Engineer: The surface this binder covers is a largely hydrophobic stretch of helices, loops and a little strand on a SnoaL-like domain-containing protein from Betaproteobacteria.

The target sequence is: MNPHQSAVAELVQFYQQLSPASLAQLGRHYAPDARFKDPFHEVQGVPAIEAIFRHMFARLQQPRFVVTECVVQGDQAFLLWDFEFRFASRGRSASAPAVQTIRGCSHLRLDSAGRVLLHRDYWDAAEELYAKLPVLGGFMRWLQRRSAA

The starting design, a 75-residue minibinder, is: MTEEEEAEEILSQAYEFFRPYIVRMVRKVARDGSDEDRAELARRLERGQRLDSEAARAIFADLADVFEEEIRRLQ

Predicted structure:
Amino acid sequence: MNPHQSAVAELVQFYQQLSPASLAQLGRHYAPDARFKDPFHEVQGVPAIEAIFRHMFARLQQPRFVVTECVVQGDQAFLLWDFEFRFASRGRSASAPAVQTIRGCSHLRLDSAGRVLLHRDYWDAAEELYAKLPVLGGFMRWLQRRSAA
Amino acid sequence: MTEEEEAEEILSQAYEFFRPYIVRMVRKVARDGSDEDRAELARRLERGQRLDSEAARAIFADLADVFEEEIRRLQ
Repeated sequence: MNPHQSAVAELVQFYQQLSPASLAQLGRHYAPDARFKDPFHEVQGVPAIEAIFRHMFARLQQPRFVVTECVVQGDQAFLLWDFEFRFASRGRSASAPAVQTIRGCSHLRLDSAGRVLLHRDYWDAAEELYAKLPVLGGFMRWLQRRSAA
Repeated sequence: MTEEEEAEEILSQAYEFFRPYIVRMVRKVARDGSDEDRAELARRLERGQRLDSEAARAIFADLADVFEEEIRRLQ
């Protein structure tokens, strides 16, 4: 049995049950100096990682991760997920905004205590984000390409 | 809410959510880009402010302000 499988199972439950309250427990799952990277962030340390998740909850309604696949090999894990959310309603409309979905993958590397040392999220900003910002598509693609150089 | 009004609202809310990330990219190009990249960014920001969407115009106006502030700090 892979010794990290139990730790990864707990992580999956933590992500799927994530809430503003449960973010206080981030340090139980992440090493103090863990590194996090996604298309827009590269940070180190639990406080910085927590800030990313708090921004998500501050700006979006009902954000949730649905983990659809999980592969554990040695001290690494790969999670495929759907990130579902709604944008906040600002008008007088009675109907709820439509559910939005971003599809992605987390690559996790664990320490010997089963805590996350490295966390990298992969998602295709051109496919997932720019479909939600069509007027900006060409600009965002150009900007992302030039800022990476 | 009409289909057009909903699209405008979604664009505004998506921008508000992603703004910190977009601003970071604009600042990086302004600060670290070539003269050609900075000129192209300025041109794209100016064109965006003429789009036929009020939300899009506001977004590009906001990003133009960020770009201009960053350029002033380099001088």

How do they fit together?

Analyst: All structures and outcomes here come from computation, not measurement. The binder's first helix runs past target F87, H55 and F40 toward S147. Its second and third helices cover target V135, L136, F139 and W142. Each step makes replacements in the binder and is compared with the baseline, the best design so far.

Engineer: Binder F17, in the first helix, rests against target H55, M56, R59 and L60, with a backbone hydrogen bond to H55. What does F17->Y do?

Analyst: Predicted binding is about the same, so the baseline stays. Tyrosine still meets target H55, R59 and L60, though the M56 contact and hydrogen bond drop out. The shared aromatic ring probably does most of the work.

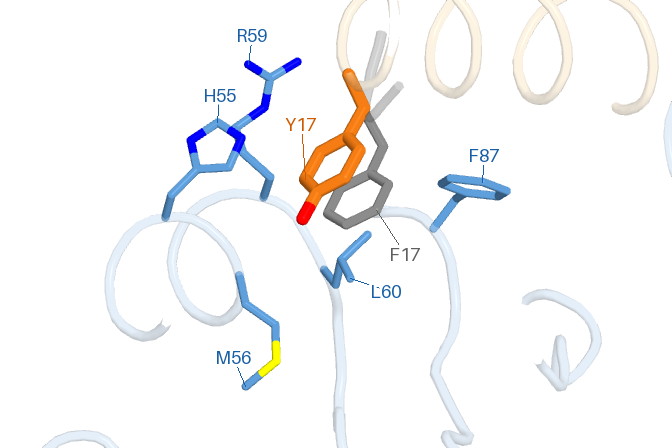
Binder F17->Y, with the old side chain gray and the new one orange, beside target H55, M56, R59 and L60 in blue. Only one of the repeated predictions is pictured each time, with dashes for its possible hydrogen bonds; a bond that most other predictions lack is treated as absent in the text.

Engineer: In the second helix, binder D37 forms a salt bridge with target R146. What about D37->Y?

Analyst: It is expected neither to help nor to hurt, and is not kept. Tyrosine lies against target R146, so packing may make up for the lost charge pair.

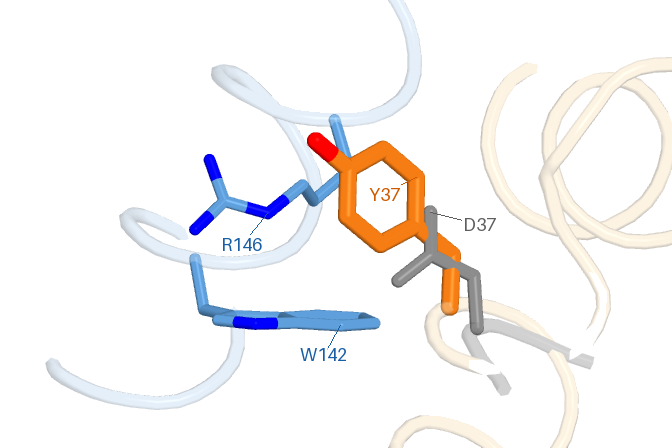
Binder D37->Y beside target W142 and R146.

Engineer: Binder Y21, in the first helix, touches target F40 and H41. How does Y21->T fare?

Analyst: The prediction hardly moves, and Y21 stays. Threonine reaches only target F40, and binder L11, Q13 and M25 lose some packing too. The contacts don't explain why these losses cost so little.

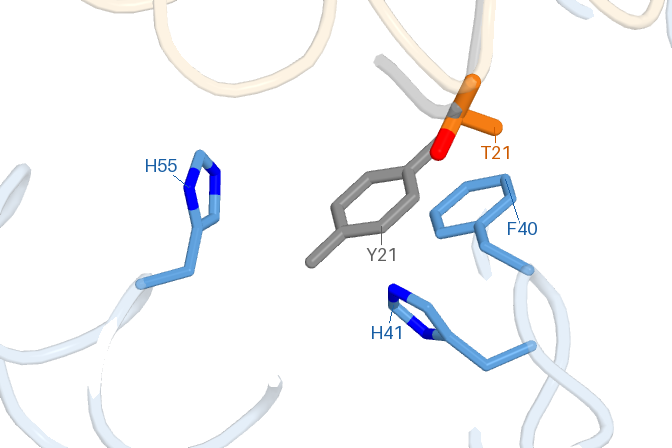
Binder Y21->T near target F40, H41 and H55.

Engineer: Take F17->Y + L41->A. Binder F17 sits on the target helix carrying H55, while binder L41, in the second helix, contacts target F139 and W142.

Analyst: Predicted binding is level with the baseline, so neither is carried forward. Y17 keeps all the phenylalanine's contacts. A41 loses target F139 but holds W142, which binder V29 now also touches, perhaps offsetting the smaller side chain.

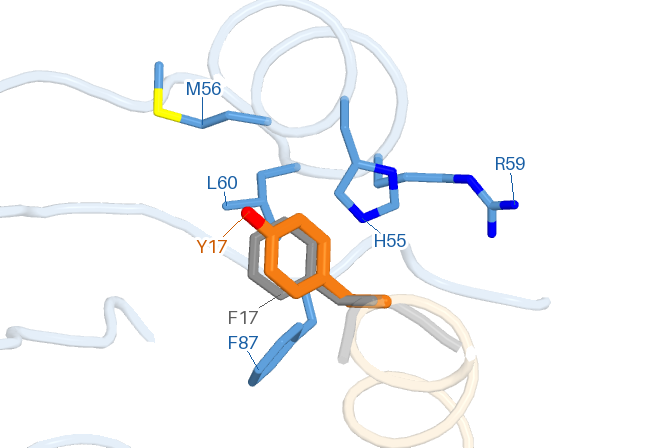
Binder F17->Y with target H55, M56, R59, L60 and F87.

Engineer: And L41->E, at that same spot against target F139 and W142?

Analyst: Predicted binding is far weaker, and leucine stays. No reliable bound arrangement emerges, so there are no new contacts to describe. Since alanine is tolerated in the previous pair, the likely problem is burying a negative charge against aromatic rings, more than losing leucine's bulk.

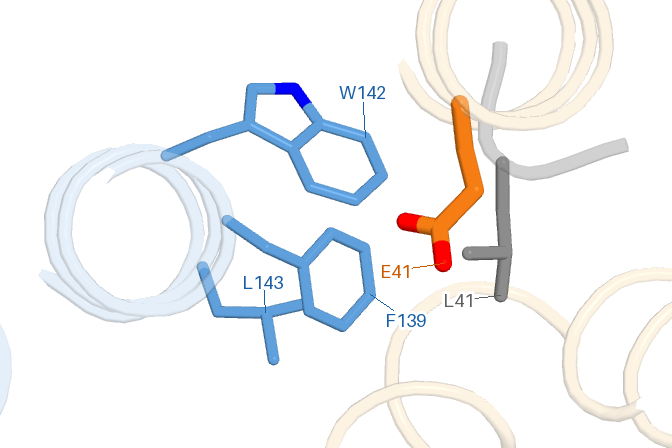
Binder L41->E beside target F139, W142 and L143.

Engineer: In the first helix, binder E9 leans on target R90, and F17 on target H55, M56, R59 and L60. What comes of E9->D + F17->D?

Analyst: The pair is expected to hurt and is dropped. The binder's placement becomes uncertain. Trading an aromatic ring for a short, charged group on a partly hydrophobic patch is a plausible cause, but this step cannot separate the two replacements.

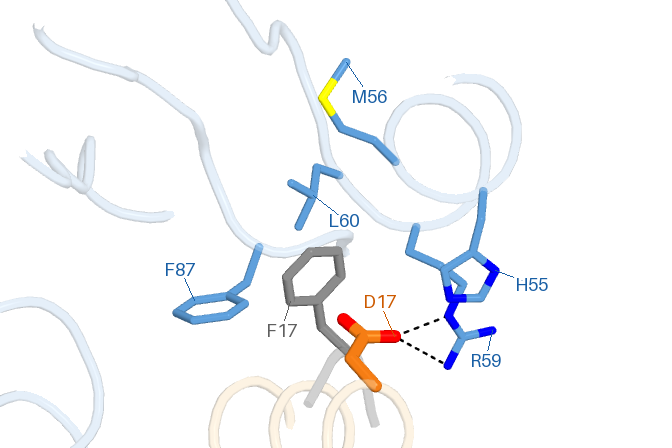
Binder F17->D with target H55, M56, R59 and L60.

Engineer: What if only E9->Q changes the residue touching target R90?

Analyst: There is no real change in predicted binding, and the baseline stands. Glutamine makes no consistent target contact, which suggests the original one contributes little.

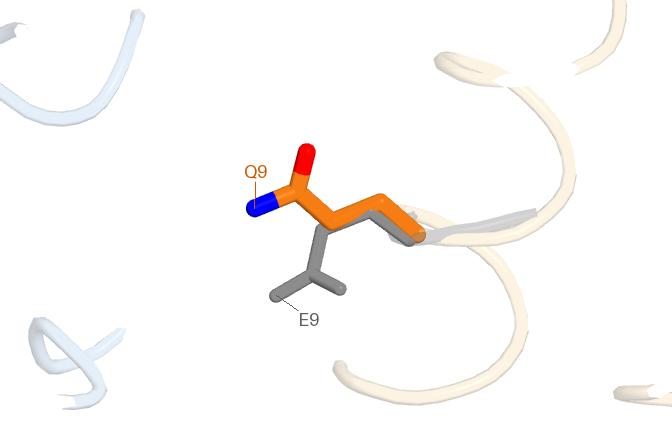
Binder E9->Q, with the old binder laid onto the new pose and no target residue near enough to draw.

Engineer: Consider F17->Y + F18->W. Binder F17 covers the patch around target H55, and its neighbor F18 touches target F40 and L129.

Analyst: Predicted binding is stronger, and both enter the baseline. W18 keeps target F40 and L129 and extends to I102 and W123. Y17 retains its packing without the backbone hydrogen bond, and binder E9 gains a salt bridge to target R90. Because F17->Y alone is neutral, the larger tryptophan ring filling a hydrophobic pocket is the likely source, though it is never tried without the tyrosine.

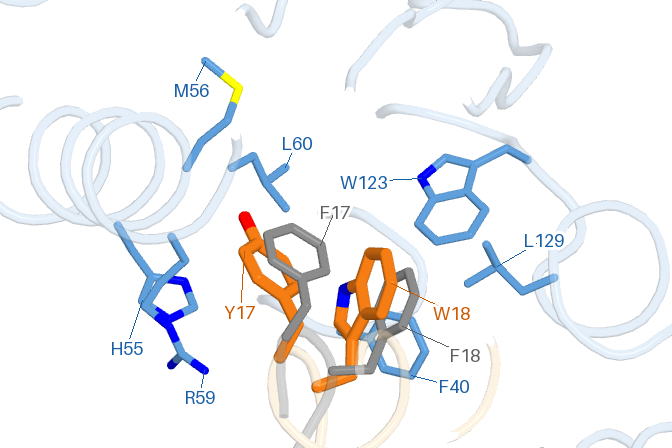
Binder F17->Y + F18->W among target F40, H55, R59, W123 and L129.

Engineer: On this baseline, binder L11 in the first helix meets target Y130, L133 and L136. What does L11->F bring?

Analyst: Much the same predicted binding, so leucine remains. Phenylalanine keeps target Y130 and L133 and exchanges L136 for K132, apparently an even trade.

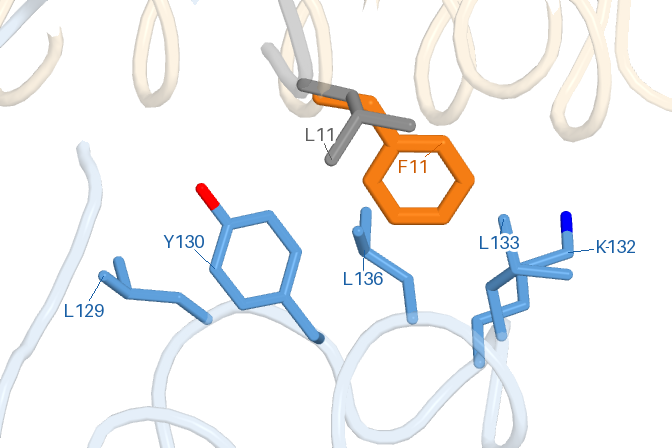
Binder L11->F near target Y130, K132, L133 and L136.

Engineer: Binder V29, late in the first helix, touches target R146 and S147. How about V29->I?

Analyst: It makes little difference to the prediction and is not adopted. Isoleucine adds target W142, and binder K28 gains a hydrogen bond to the backbone of target S147. These additions may be too peripheral to matter.

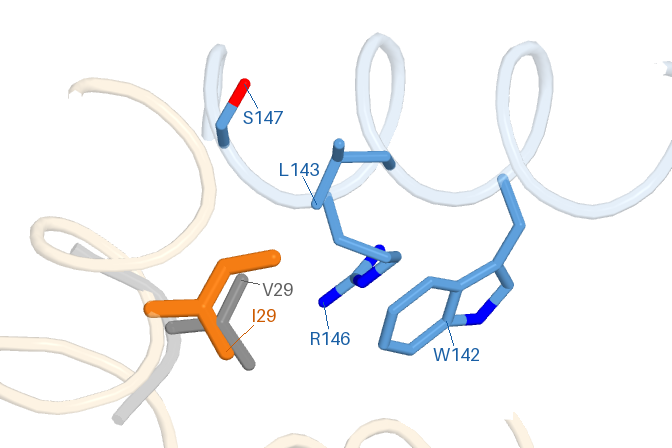
Binder V29->I beside target W142, R146 and S147.

Engineer: Binder V26 contacts target L143 from the first helix, and binder R44 lies along target F139 and W142 from the second. What happens with V26->I + R44->Y?

Analyst: Predicted binding holds steady, and neither is kept. Both new side chains keep the same partners, probably supplying equivalent packing. Elsewhere, gains such as a hydrogen bond from binder E40 to target W142 come with losses such as binder L45's contact with target F139.

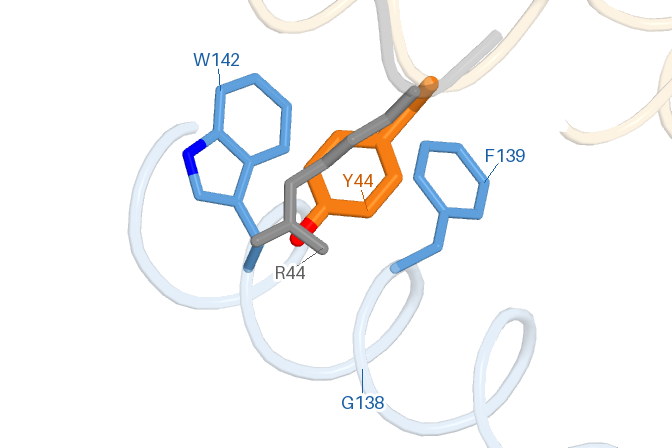
Binder R44->Y with target G138, F139 and W142.

Engineer: Binder E40, in the second helix, also rests on target W142. And E40->A?

Analyst: No appreciable effect is expected, so E40 stays. Alanine still touches target W142, suggesting the acidic group is dispensable. Binder E9 loses its packing against target R90.

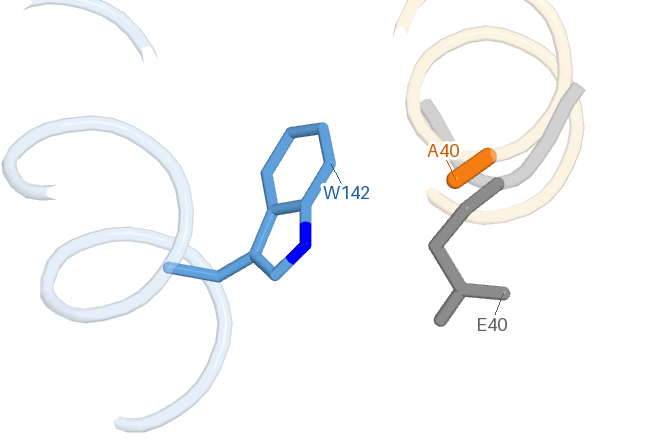
Binder E40->A beside target W142.

Engineer: Binder Q13, in the first helix, contacts target F87 and hydrogen bonds to the backbone of target A88. What does Q13->G do?

Analyst: It is expected to help, and joins the baseline. Glycine only grazes target F87, but binder I10 gains contact with that ring, binder A14 reaches target L133, and Y17 recovers its backbone hydrogen bond to target H55. Binder E9 loses its packing and salt bridge with target R90, and I10 leaves target Q100. Glycine usually destabilizes a helix, but removing the side chain may let this one settle better against the target loop.

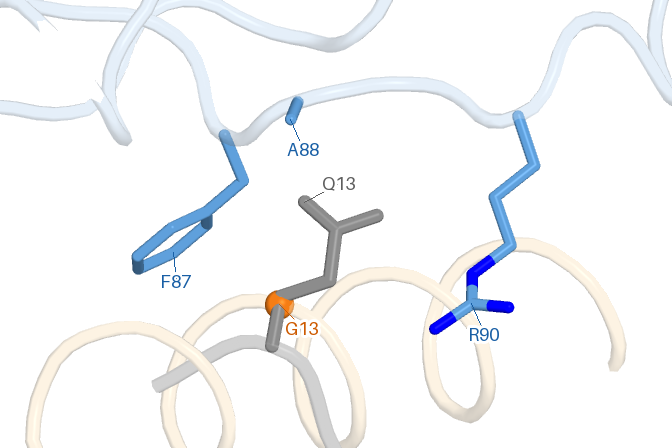
Binder Q13->G near target F87, A88 and R90.

Engineer: Binder W18 now sits among target F40, F87, I102 and L129, while binder D37 touches and forms a salt bridge with target R146. What about W18->R + D37->N?

Analyst: Predicted binding is much weaker, and the pair is discarded. The complex has no dependable predicted arrangement. Since D37->Y gives up the salt bridge harmlessly on an earlier baseline, arginine's charge in the hydrophobic pocket is the likelier cause, although neither replacement is isolated.

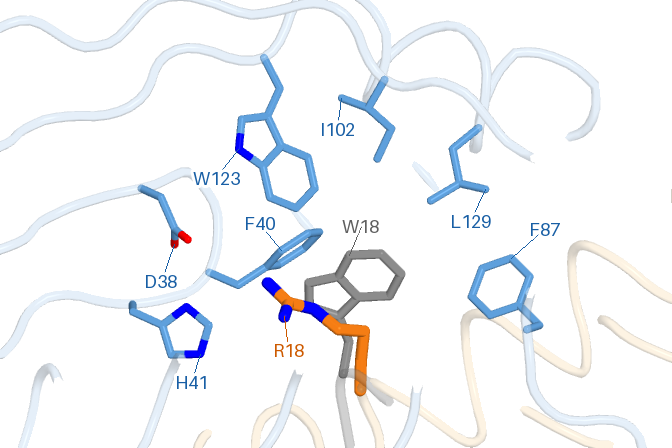
Binder W18->R among target F40, F87, I102, W123 and L129.

Engineer: Binder A14, in the first helix, touches target F87 and L133. How does A14->I come out?

Analyst: It is expected to hurt, so alanine stays. Isoleucine keeps both partners and adds target L129, but binder I10 loses target F87. The bulkier side chain may wedge the helix out of position, so an extra contact need not mean a better fit.

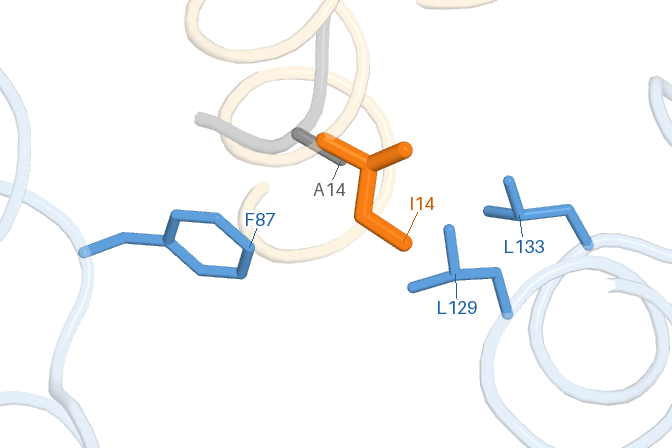
Binder A14->I beside target F87, L129 and L133.

Engineer: Then A14->L + Y17->L? Binder A14 has those same partners, and Y17 covers target H55, M56, R59 and L60, with its backbone bonded to H55.

Analyst: Together they make predicted binding far weaker, and the baseline is unchanged. L14 adds target L129. L17 keeps the hydrogen bond but packs against only target R59 and L60. Among other shifts, binder W18 loses target F87 and I102 while gaining W123. Crowding at position 14 and the missing ring at 17 may both contribute.

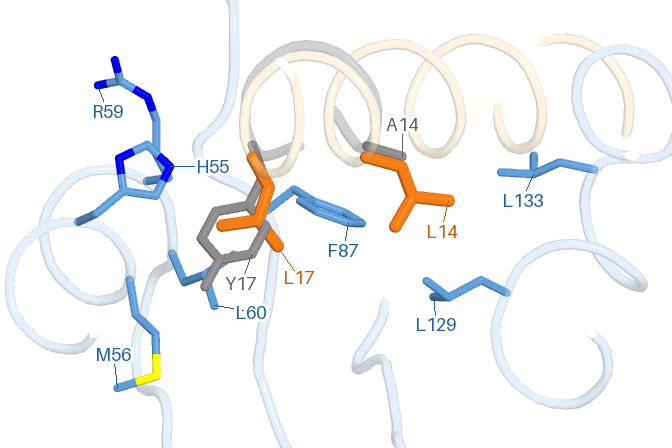
Binder A14->L + Y17->L with target H55, M56, R59, L60, F87, L129 and L133.

Engineer: Binder M25, in the first helix, lies against target L143, Q144 and S147. What follows from M25->N?

Analyst: Stronger predicted binding, making this the new baseline. Asparagine loses target Q144, keeps L143 and S147, and hydrogen bonds to S147. Binder W18 gains target M140, binder V26 gains target F139, and binder E6 bonds to the backbone of target A98, while binder Y21 loses target H41 and H55. A shorter, polar side chain probably suits the serine and may let its neighbors pack closer.

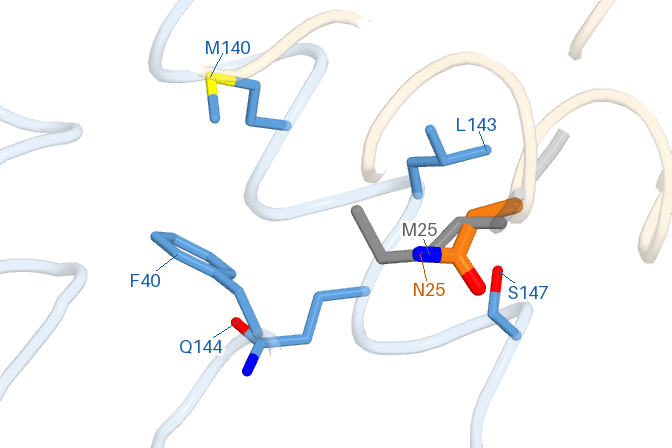
Binder M25->N near target M140, L143, Q144 and S147.

Engineer: Which design is best overall?

Analyst: The one carrying Q13->G + F17->Y + F18->W + M25->N. Its predicted binding is far stronger than the starting design's, and its interface is modelled with confidence.

Its sequence is: MTEEEEAEEILSGAYEYWRPYIVRNVRKVARDGSDEDRAELARRLERGQRLDSEAARAIFADLADVFEEEIRRLQ

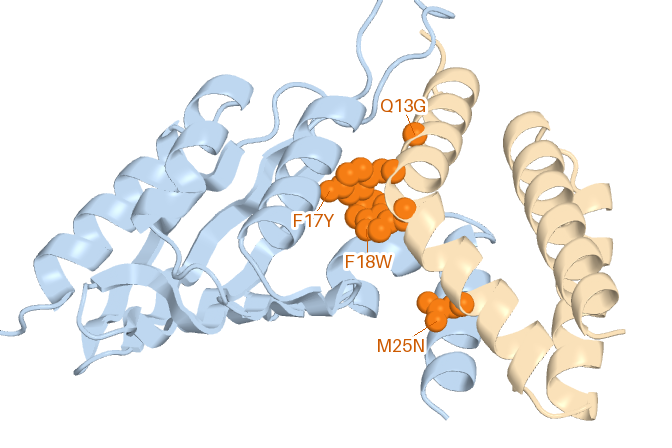
The whole final complex, with the target pale blue, the binder pale orange and the side chains that differ from the start as orange spheres.

Engineer: What does this target want from a binder?

Analyst: The predictions favor a first helix with two aromatic anchors: tryptophan at 18, in the pocket of target F40, F87, I102, L129 and M140, and tyrosine or phenylalanine at 17, across target H55, M56, R59 and L60. Beside target F87 they favor small residues, glycine at 13 and alanine at 14. At 25 they prefer asparagine, which can hydrogen bond to target S147.

Binder L41, L45, F60 and L63 give target F139 a hydrophobic cover, though only position 41 is varied. Binder E16 and D37 pair with target arginines, but the charge at 37 appears optional, and positions 9, 11, 21, 26, 29, 40 and 44 each tolerate an alternative. The predictions argue against extra bulk at 14 and a negative charge at 41. Less directly, since the evidence comes from paired replacements, they also argue against giving up the ring at 17 or putting a charge at 17 or 18.